Q: How can a nanobody grip a site where hydrophobic strand residues lie between charged helices and polar loops? The target is a DUF1330 domain-containing protein from Schistocephalus solidus.

Target sequence: MHFDSVKSAEQWCQCAPGFKQHDWLDDVDIFVLPINLPINDNAIVEIHLLNLRDSQLFESEFLKPYGKAIEEAGGVPFVIASSHVIRIRGIYNCNFFILTQWPSFEVAKNWHLSGSKFHF

Starting nanobody: DVQLVESGGGLVQAGGSLRLSCAASGFTVEDNTMYWGRQAPGKGREWVSGIFRGNGNTAYASSVKGRFTISRDNAKNTLYLQMNNLKPEDTALYYCVKLTLYYDSDDYVIIPYIYWGQGTQVTVSS

Predicted complex (target, then binder):
């Protein structure tokens, strides 16, 4: 689901009662992220929700080389700390969100088969 | 001031060839990941090909692999797409794309900025 702004997405979530009315639903976590438009309409989006023991070490030593490795493999990384993300609902513990766009499944597969030390 | 200006489109018969150019200014083509995309009438935007920053590796959509070749001329700061054995299905507005990653170590973020050209029309008649 895509909104033109974070505020519009937040307002929609607060006014949408359907999440509270389902017997098959025990709990849900809802986040709003300020992401760029997809690089194409059939891009593959890979999502990581990270719960890091040492977020400062991750940020100082892993983040930039990781972003470079993804770009060299043909991906478009978006990395954001959870402090910059609006939590609408839930208590899921997460330090970082990583959304990586890949232009095709084949490009994404080549990254995952590459044996990079920056795989999770 | 990033600018991407596509040229080389036109009308061509099926089986023919065209070479598209994307003249870049405000940045160096060699130092950036560059893509070609296309959009046929009434269809979504489709990724066609990319040349990736750092290693210069290339990749192609399955629909064009073996027929299209992406390349760059660093002296002219220009990206190319050689299109051979064109089919009516290749009819689309073709545009080049530049990717720039913004790293903010103070806020611990990576934000992609994506720049789009206006495009050049390719029409393949049967």
């Amino acid at each position: 689901m895509h909104f033109d702004s974070v505020k519009s997405a937040e307002q929609w979530c607060q006014c949408a009662p359907g999440f509270k009315q389902h017997d098959w639903l025990d709990d849900v976590d809802i986040f709003v992220l300020p992401i760029n438009l997809p690089i194409n309409d059939n891009a593959i989006v890979e999502i990581h929700l990270l719960n890091l023991r040492d977020s400062q070490l991750f940020e100082s030593e892993f983040l930039k080389p990781y972003g470079k490795a993804i770009e060299e493999a043909g991906g478009v990384p978006f990395v954001i700390a959870s402090s910059h993300v609006i939590r609408i609902r839930g208590i899921y513990n997460c330090n970082f969100f990583i959304l990586t766009q890949w232009p095709s499944f084949e490009v994404a597969k080549n990254w995952h088969l590459s044996g990079s030390k920056f795989h999770f | 001031d990033v600018q991407l200006v596509e040229s080389g489109g036109g009308l061509v018969q099926a089986g023919g060839s065209l070479r598209l150019s994307c003249a870049a200014s405000g940045f160096t083509v060699e130092d950036n990941t560059m893509y070609w995309g296309r959009q046929a009438p009434g269809k979504g935007r489709e990724w066609v090909s990319g040349i990736f920053r750092g290693n210069g590796n290339t990749a192609y959509a399955s629909s064009v692999k073996g027929r299209f070749t992406i390349s760059r001329d660093n002296a002219k700061n220009t990206l190319y797409l050689q299109m051979n054995n064109l089919k009516p299905e290749d009819t689309a507005l073709y545009y080049c794309v530049k990717l720039t990653l913004y790293y903010d170590s103070d806020d611990y973020v990576i934000i992609p900025y994506i720049y789009w050209g206006q495009g050049t029309q390719v029409t393949v008649s049967s």

A: It has to cover nonpolar surface while satisfying the polar groups nearby. The starting design lays CDR3 across the strands and a helix, with CDR1, CDR2 and the framework also in contact. All structures and binding effects here come from computation, not measurement. Numbering is sequential along each chain, not an antibody scheme, and every mutation is in the binder.

Q: What does Pro112 to Asp do in CDR3?

A: Predicted binding is greatly reduced. The proline rests on target Val76, Pro77 and Phe78, and the mutant has no reliable bound structure. Burying a carboxylate against this nonpolar strand is probably costly.

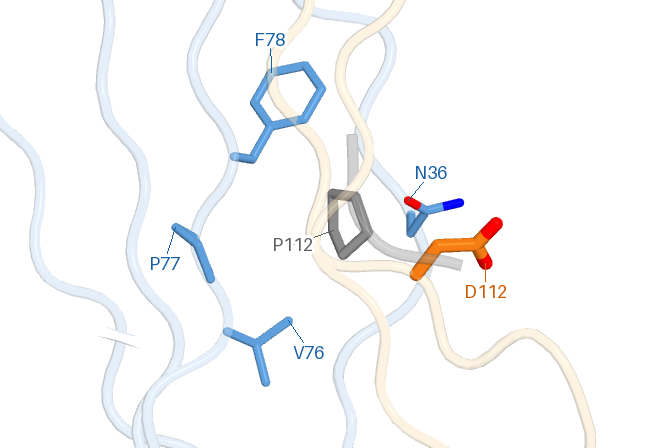
Pro112 to Asp, overlaid on the earlier pose by target Val76, Pro77 and Phe78, with the old side chain gray, the new orange and target residues blue. Here and below, any dashes link polar atoms that lie close in one sampled model; the text follows the consensus of the predictions, so the two can differ.

Q: And Leu99 to Ala, in the same loop?

A: It ranks far lower. Leu99 lies against target Glu71 and Val76; with alanine, the binder cannot be placed confidently. A methyl group is probably too short to fill that space.

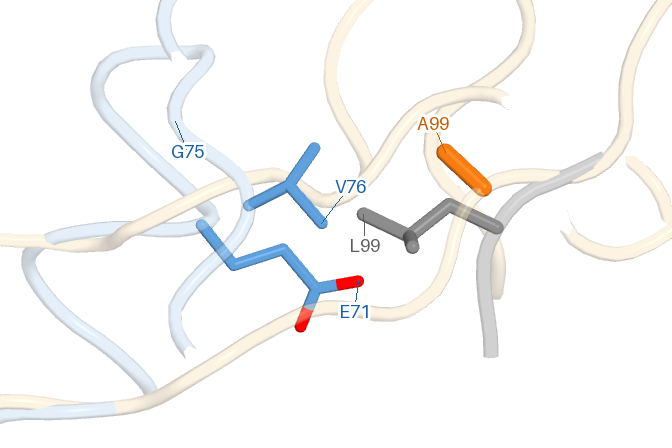
Leu99 to Ala on the earlier pose, near target Glu71 and Val76.

Q: What about Asn55 to Asp in CDR2, with Leu99 to Phe and Ile110 to Asp in CDR3?

A: Predicted affinity decreases sharply, leaving the pose uncertain. Asn55 has no steady contact to lose, but Ile110 touches target Leu63, Pro77 and Val79 and pairs with the Val79 backbone. Charge there, or crowding at 99, could be responsible.

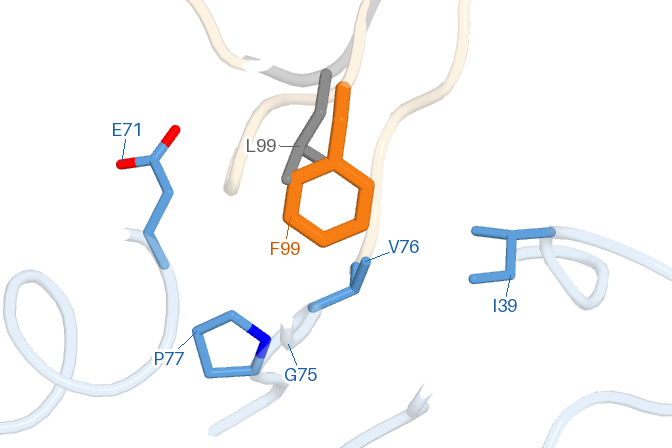
Leu99 to Phe on the earlier pose, near target Ile39, Glu71 and Val76.

Q: Suppose CDR3 takes Tyr103 to His, Ile111 to Thr and Ile114 to Pro?

A: This is expected to be a much weaker binder. The original residues meet target Lys64, Phe78 (only just) and Ile39, respectively, and no dependable pose emerges for the mutant. Lost nonpolar surface or a constrained backbone may contribute.

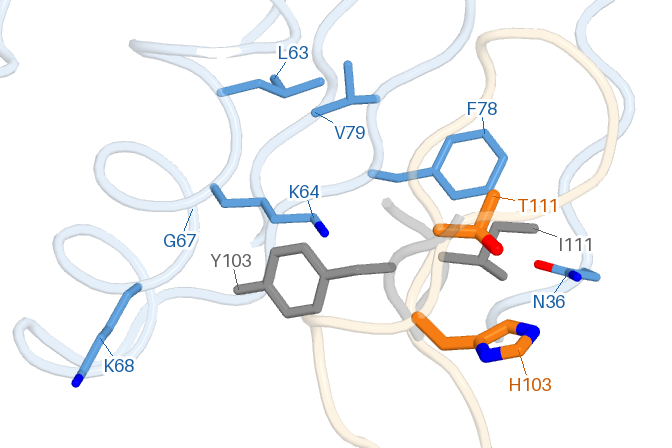
Tyr103 to His and Ile111 to Thr, with target Lys64 and Phe78.

Q: How does Asp107 to Glu fare in CDR3?

A: Predicted binding is essentially unchanged. Glutamate keeps the charge and the contact with target His84, and adds a hydrogen bond to it from its own backbone, without evident benefit. Aspartate stays.

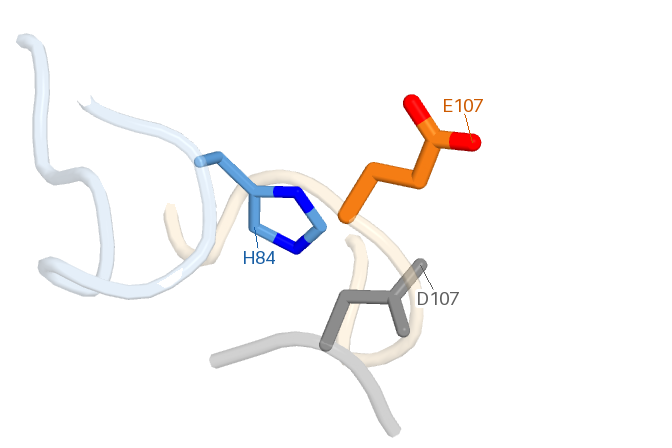
Asp107 to Glu beside target His84, with the old binder laid onto the new pose.

Q: And Leu101 to Asn, also in CDR3?

A: The modelled interface deteriorates severely. Leucine fits against target Glu71 and Pro77, whereas the mutant finds no convincing placement. An amide is probably a poor partner for the proline ring and glutamate's methylene groups.

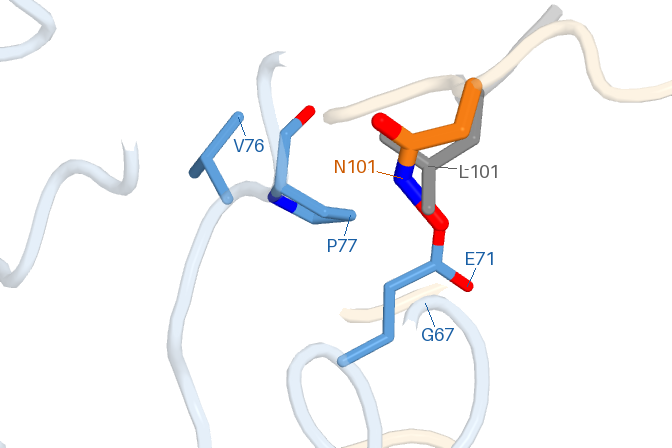
Leu101 to Asn, near target Glu71 and Pro77.

Q: What of Tyr35 to Phe in CDR1, with Tyr108 to Gln and Ile110 to Trp in CDR3?

A: The mutant ranks lower. Without its hydroxyl, residue 35 loses a hydrogen bond to the target Gly74 backbone, and it trades target Ile39 and Val76 for Pro103. Residue 108 still touches target Glu59. Trp110 spreads along the target helix from Leu63 to Lys68 and bonds to the Leu63 backbone, but gives up Pro77 and the backbone pairing with Val79. Its bulk may displace the loop, though no single mutation can be blamed.

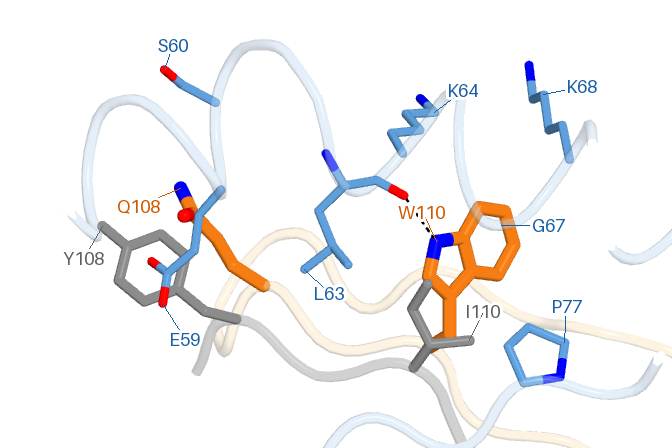
Ile110 to Trp and Tyr108 to Gln, with target Glu59, Leu63, Lys64 and Pro77.

Q: What happens with Ile114 to Thr alone?

A: It ranks about the same and is not kept. Contact with target Ile39 disappears, while binder Ile111 settles against target Phe78, perhaps compensating.

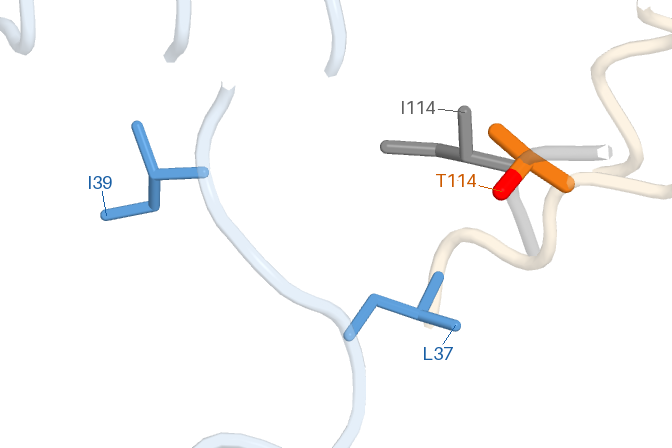
Ile114 to Thr, near target Leu37 and Ile39.

Q: And Ile114 to Phe?

A: Predicted affinity increases. The ring retains target Ile39 and also reaches Val76, plausibly covering nonpolar surface that neither isoleucine nor threonine spans. This replaces the starting sequence as the best design so far.

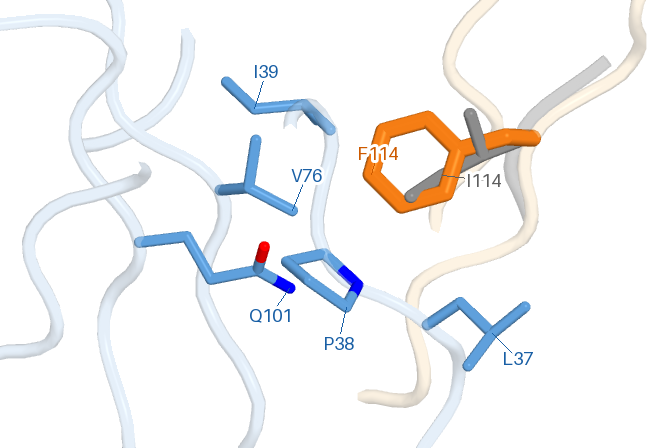
Ile114 to Phe, with target Ile39 and Val76.

Q: On that design, what does Asp107 to Pro do?

A: Predicted binding is about the same, so it is not adopted. Aspartate only grazes target His84 here, and proline only grazes target Glu59, suggesting that little rests on this side chain.

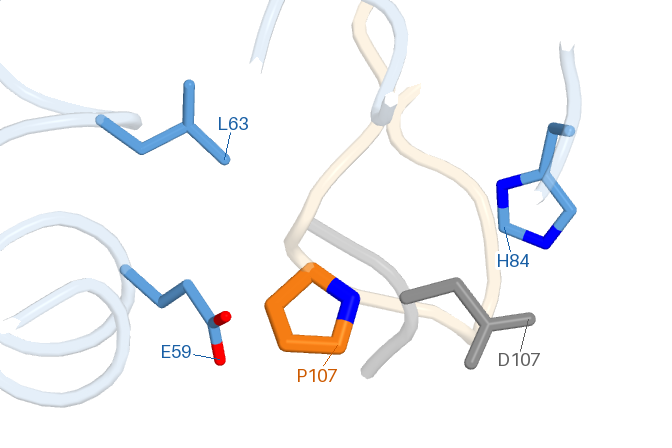
Asp107 to Pro, near target Glu59, Leu63 and His84.

Q: What about Asp107 to Asn?

A: The ranking hardly moves, and aspartate stays. The new residue's backbone hydrogen-bonds to target His84, while the binder's framework Arg45 loses its salt bridge to target Asp41. The charge at 107 appears dispensable.

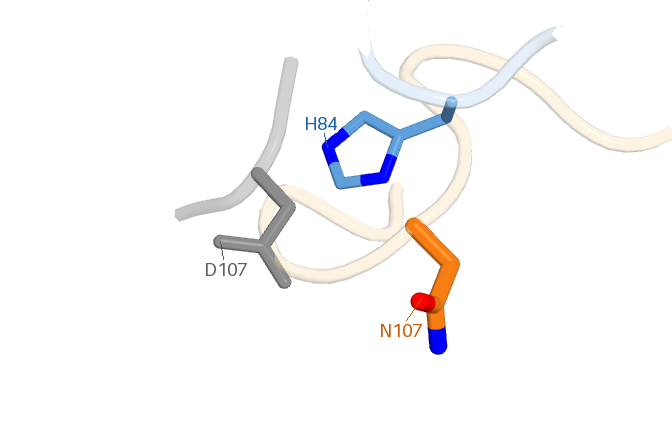
Asp107 to Asn beside target His84, with the old binder laid onto the new pose.

Q: And Thr33 to His, in CDR1?

A: Predicted binding is strongly reduced. Threonine hydrogen-bonds to target Glu71; histidine touches Glu71 and Gly74 but lacks that bond. Binder Arg45 also loses its hydrogen bonds and salt bridge to target Asp41. The larger ring may shift the whole binder, and new contacts with target Glu72 and Leu63 do not make up for it.

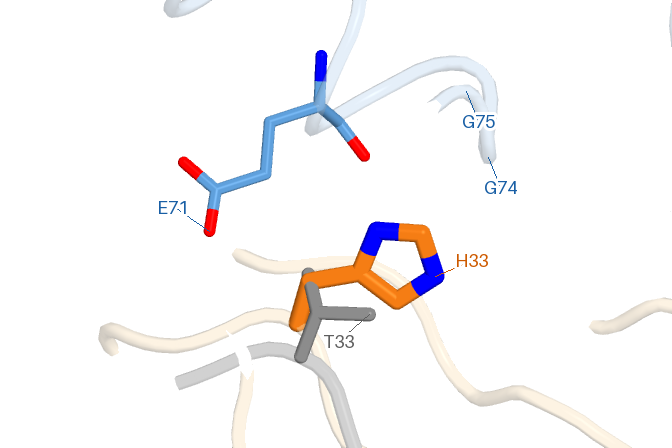
Thr33 to His, near target Glu71, Gly74 and Gly75.

Q: How does Tyr108 to Gly turn out?

A: It ranks higher, and Gly108 joins Phe114 in the best design so far. Tyrosine lies against target Glu59, His84 and Phe96, whereas glycine merely skims that region. The Arg45 salt bridge goes too, as does some packing on target Ile80 and Pro77. The contacts do not explain the gain; glycine may allow a less strained loop.

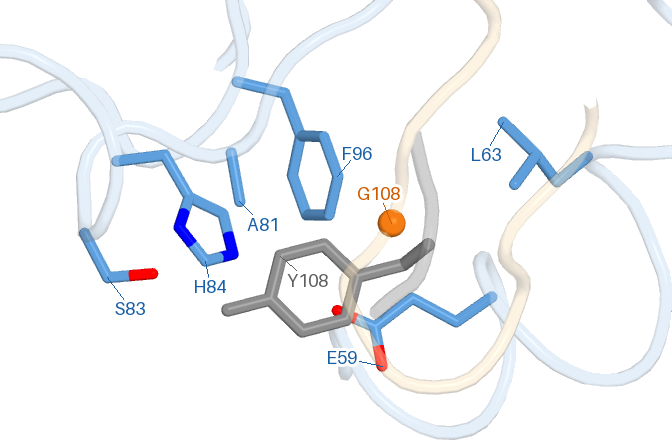
Tyr108 to Gly, with target Glu59, His84 and Phe96.

Q: What about Asn32 to Ser in CDR1, with Asp107 to Pro and Val109 to Asn in CDR3?

A: The modelled interface improves, and all three carry forward. Where valine makes only glancing contact, Asn109 rests on target Ile80 and hydrogen-bonds to His84 and the Ala81 backbone. Pro107 adds target Ala81 to the His84 contact, while residue 32 has no steady partner before or after. Binder Gly108 gains a backbone hydrogen bond to target Glu59, and Arg45 recovers its salt bridge and a bond to the target Pro38 backbone. The amide looks useful, but its effect is not isolated.

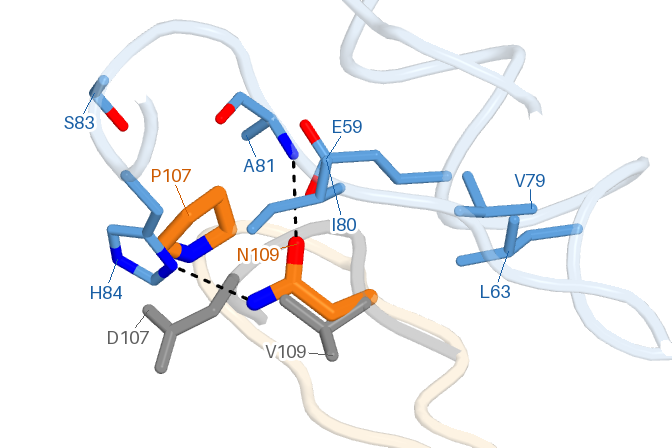
Val109 to Asn and Asp107 to Pro, with target Ile80, Ala81 and His84.

Q: Suppose Arg53 to Lys in CDR2 accompanies Leu99 to Ala and Tyr103 to Asn?

A: Predicted affinity decreases steeply. The original residues cover target Glu71, Val76 and Lys64, and the mutant's placement is unreliable. Leu99 to Ala is damaging alone in the starting design, so it may suffice here.

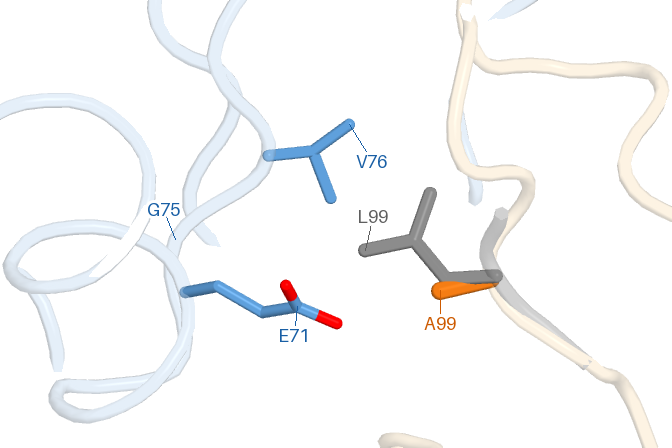
Leu99 to Ala on the earlier pose, beside target Glu71, Gly75 and Val76.

Q: And Leu101 to Tyr, Asn109 to Val and Ile111 to Pro?

A: A far weaker binder is expected, with no trustworthy pose. Tyrosine may crowd target Glu71 and Pro77, valine cannot make the amide's hydrogen bonds, and proline may distort the loop where Ile111 meets target Phe78. These effects cannot be separated.

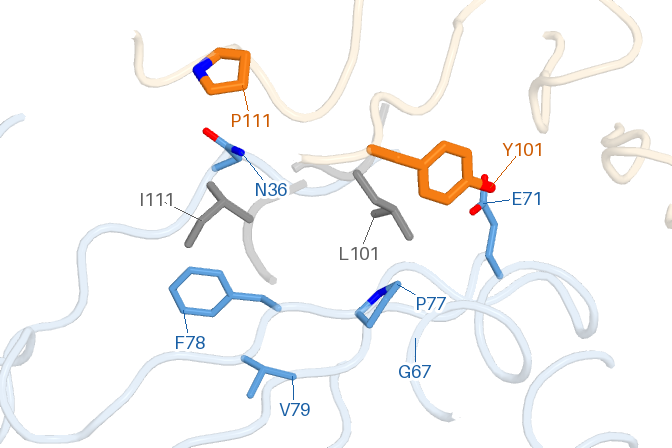
Leu101 to Tyr and Ile111 to Pro on the earlier pose, near target Glu71, Pro77 and Phe78.

Q: What of Leu101 to Pro, Tyr103 to Lys and Gly108 to Asp?

A: This mutant ranks much lower, and its bound arrangement is unresolved. Proline probably sacrifices leucine's packing. The other two could set like charges together, since Tyr103 touches target Lys64 and Gly108 bonds to target Glu59.

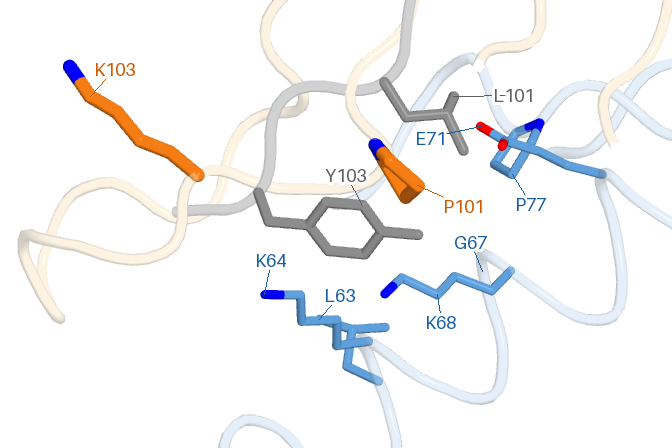
Leu101 to Pro and Tyr103 to Lys, with target Lys64, Glu71 and Pro77.

Q: Which design is best overall?

A: The one combining Asn32 to Ser, Asp107 to Pro, Tyr108 to Gly, Val109 to Asn and Ile114 to Phe. It ranks far above the start, with a confidently predicted interface.

Final sequence: DVQLVESGGGLVQAGGSLRLSCAASGFTVEDSTMYWGRQAPGKGREWVSGIFRGNGNTAYASSVKGRFTISRDNAKNTLYLQMNNLKPEDTALYYCVKLTLYYDSDPGNIIPYFYWGQGTQVTVSS

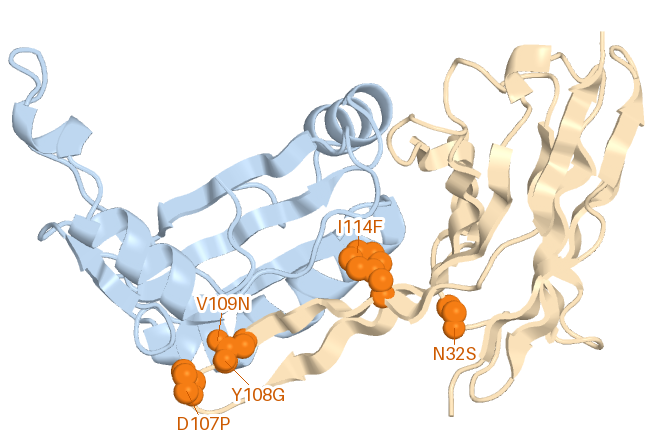
The final complex, with the target pale blue, the binder pale orange and side chains that differ from the start as orange spheres.

Q: So what does this target want from a binder?

A: The predictions favor a nonpolar CDR3 core of Leu99, Leu101, Ile110 and Pro112 over the target strand from Val76 to Val79, extended by an aromatic ring at 114 toward target Ile39. Around it, they favor well-placed polar partners: a small Thr33 for target Glu71, Arg45 for target Asp41, Lys65 for target Glu106 and possibly Asn109 for target Ala81 and His84. Glycine suits binder position 108, while 107 is tolerant. They disfavor charged, polar or shortened side chains in the core and histidine at 33, and, less certainly, bulky rings at 99, 101 and 110.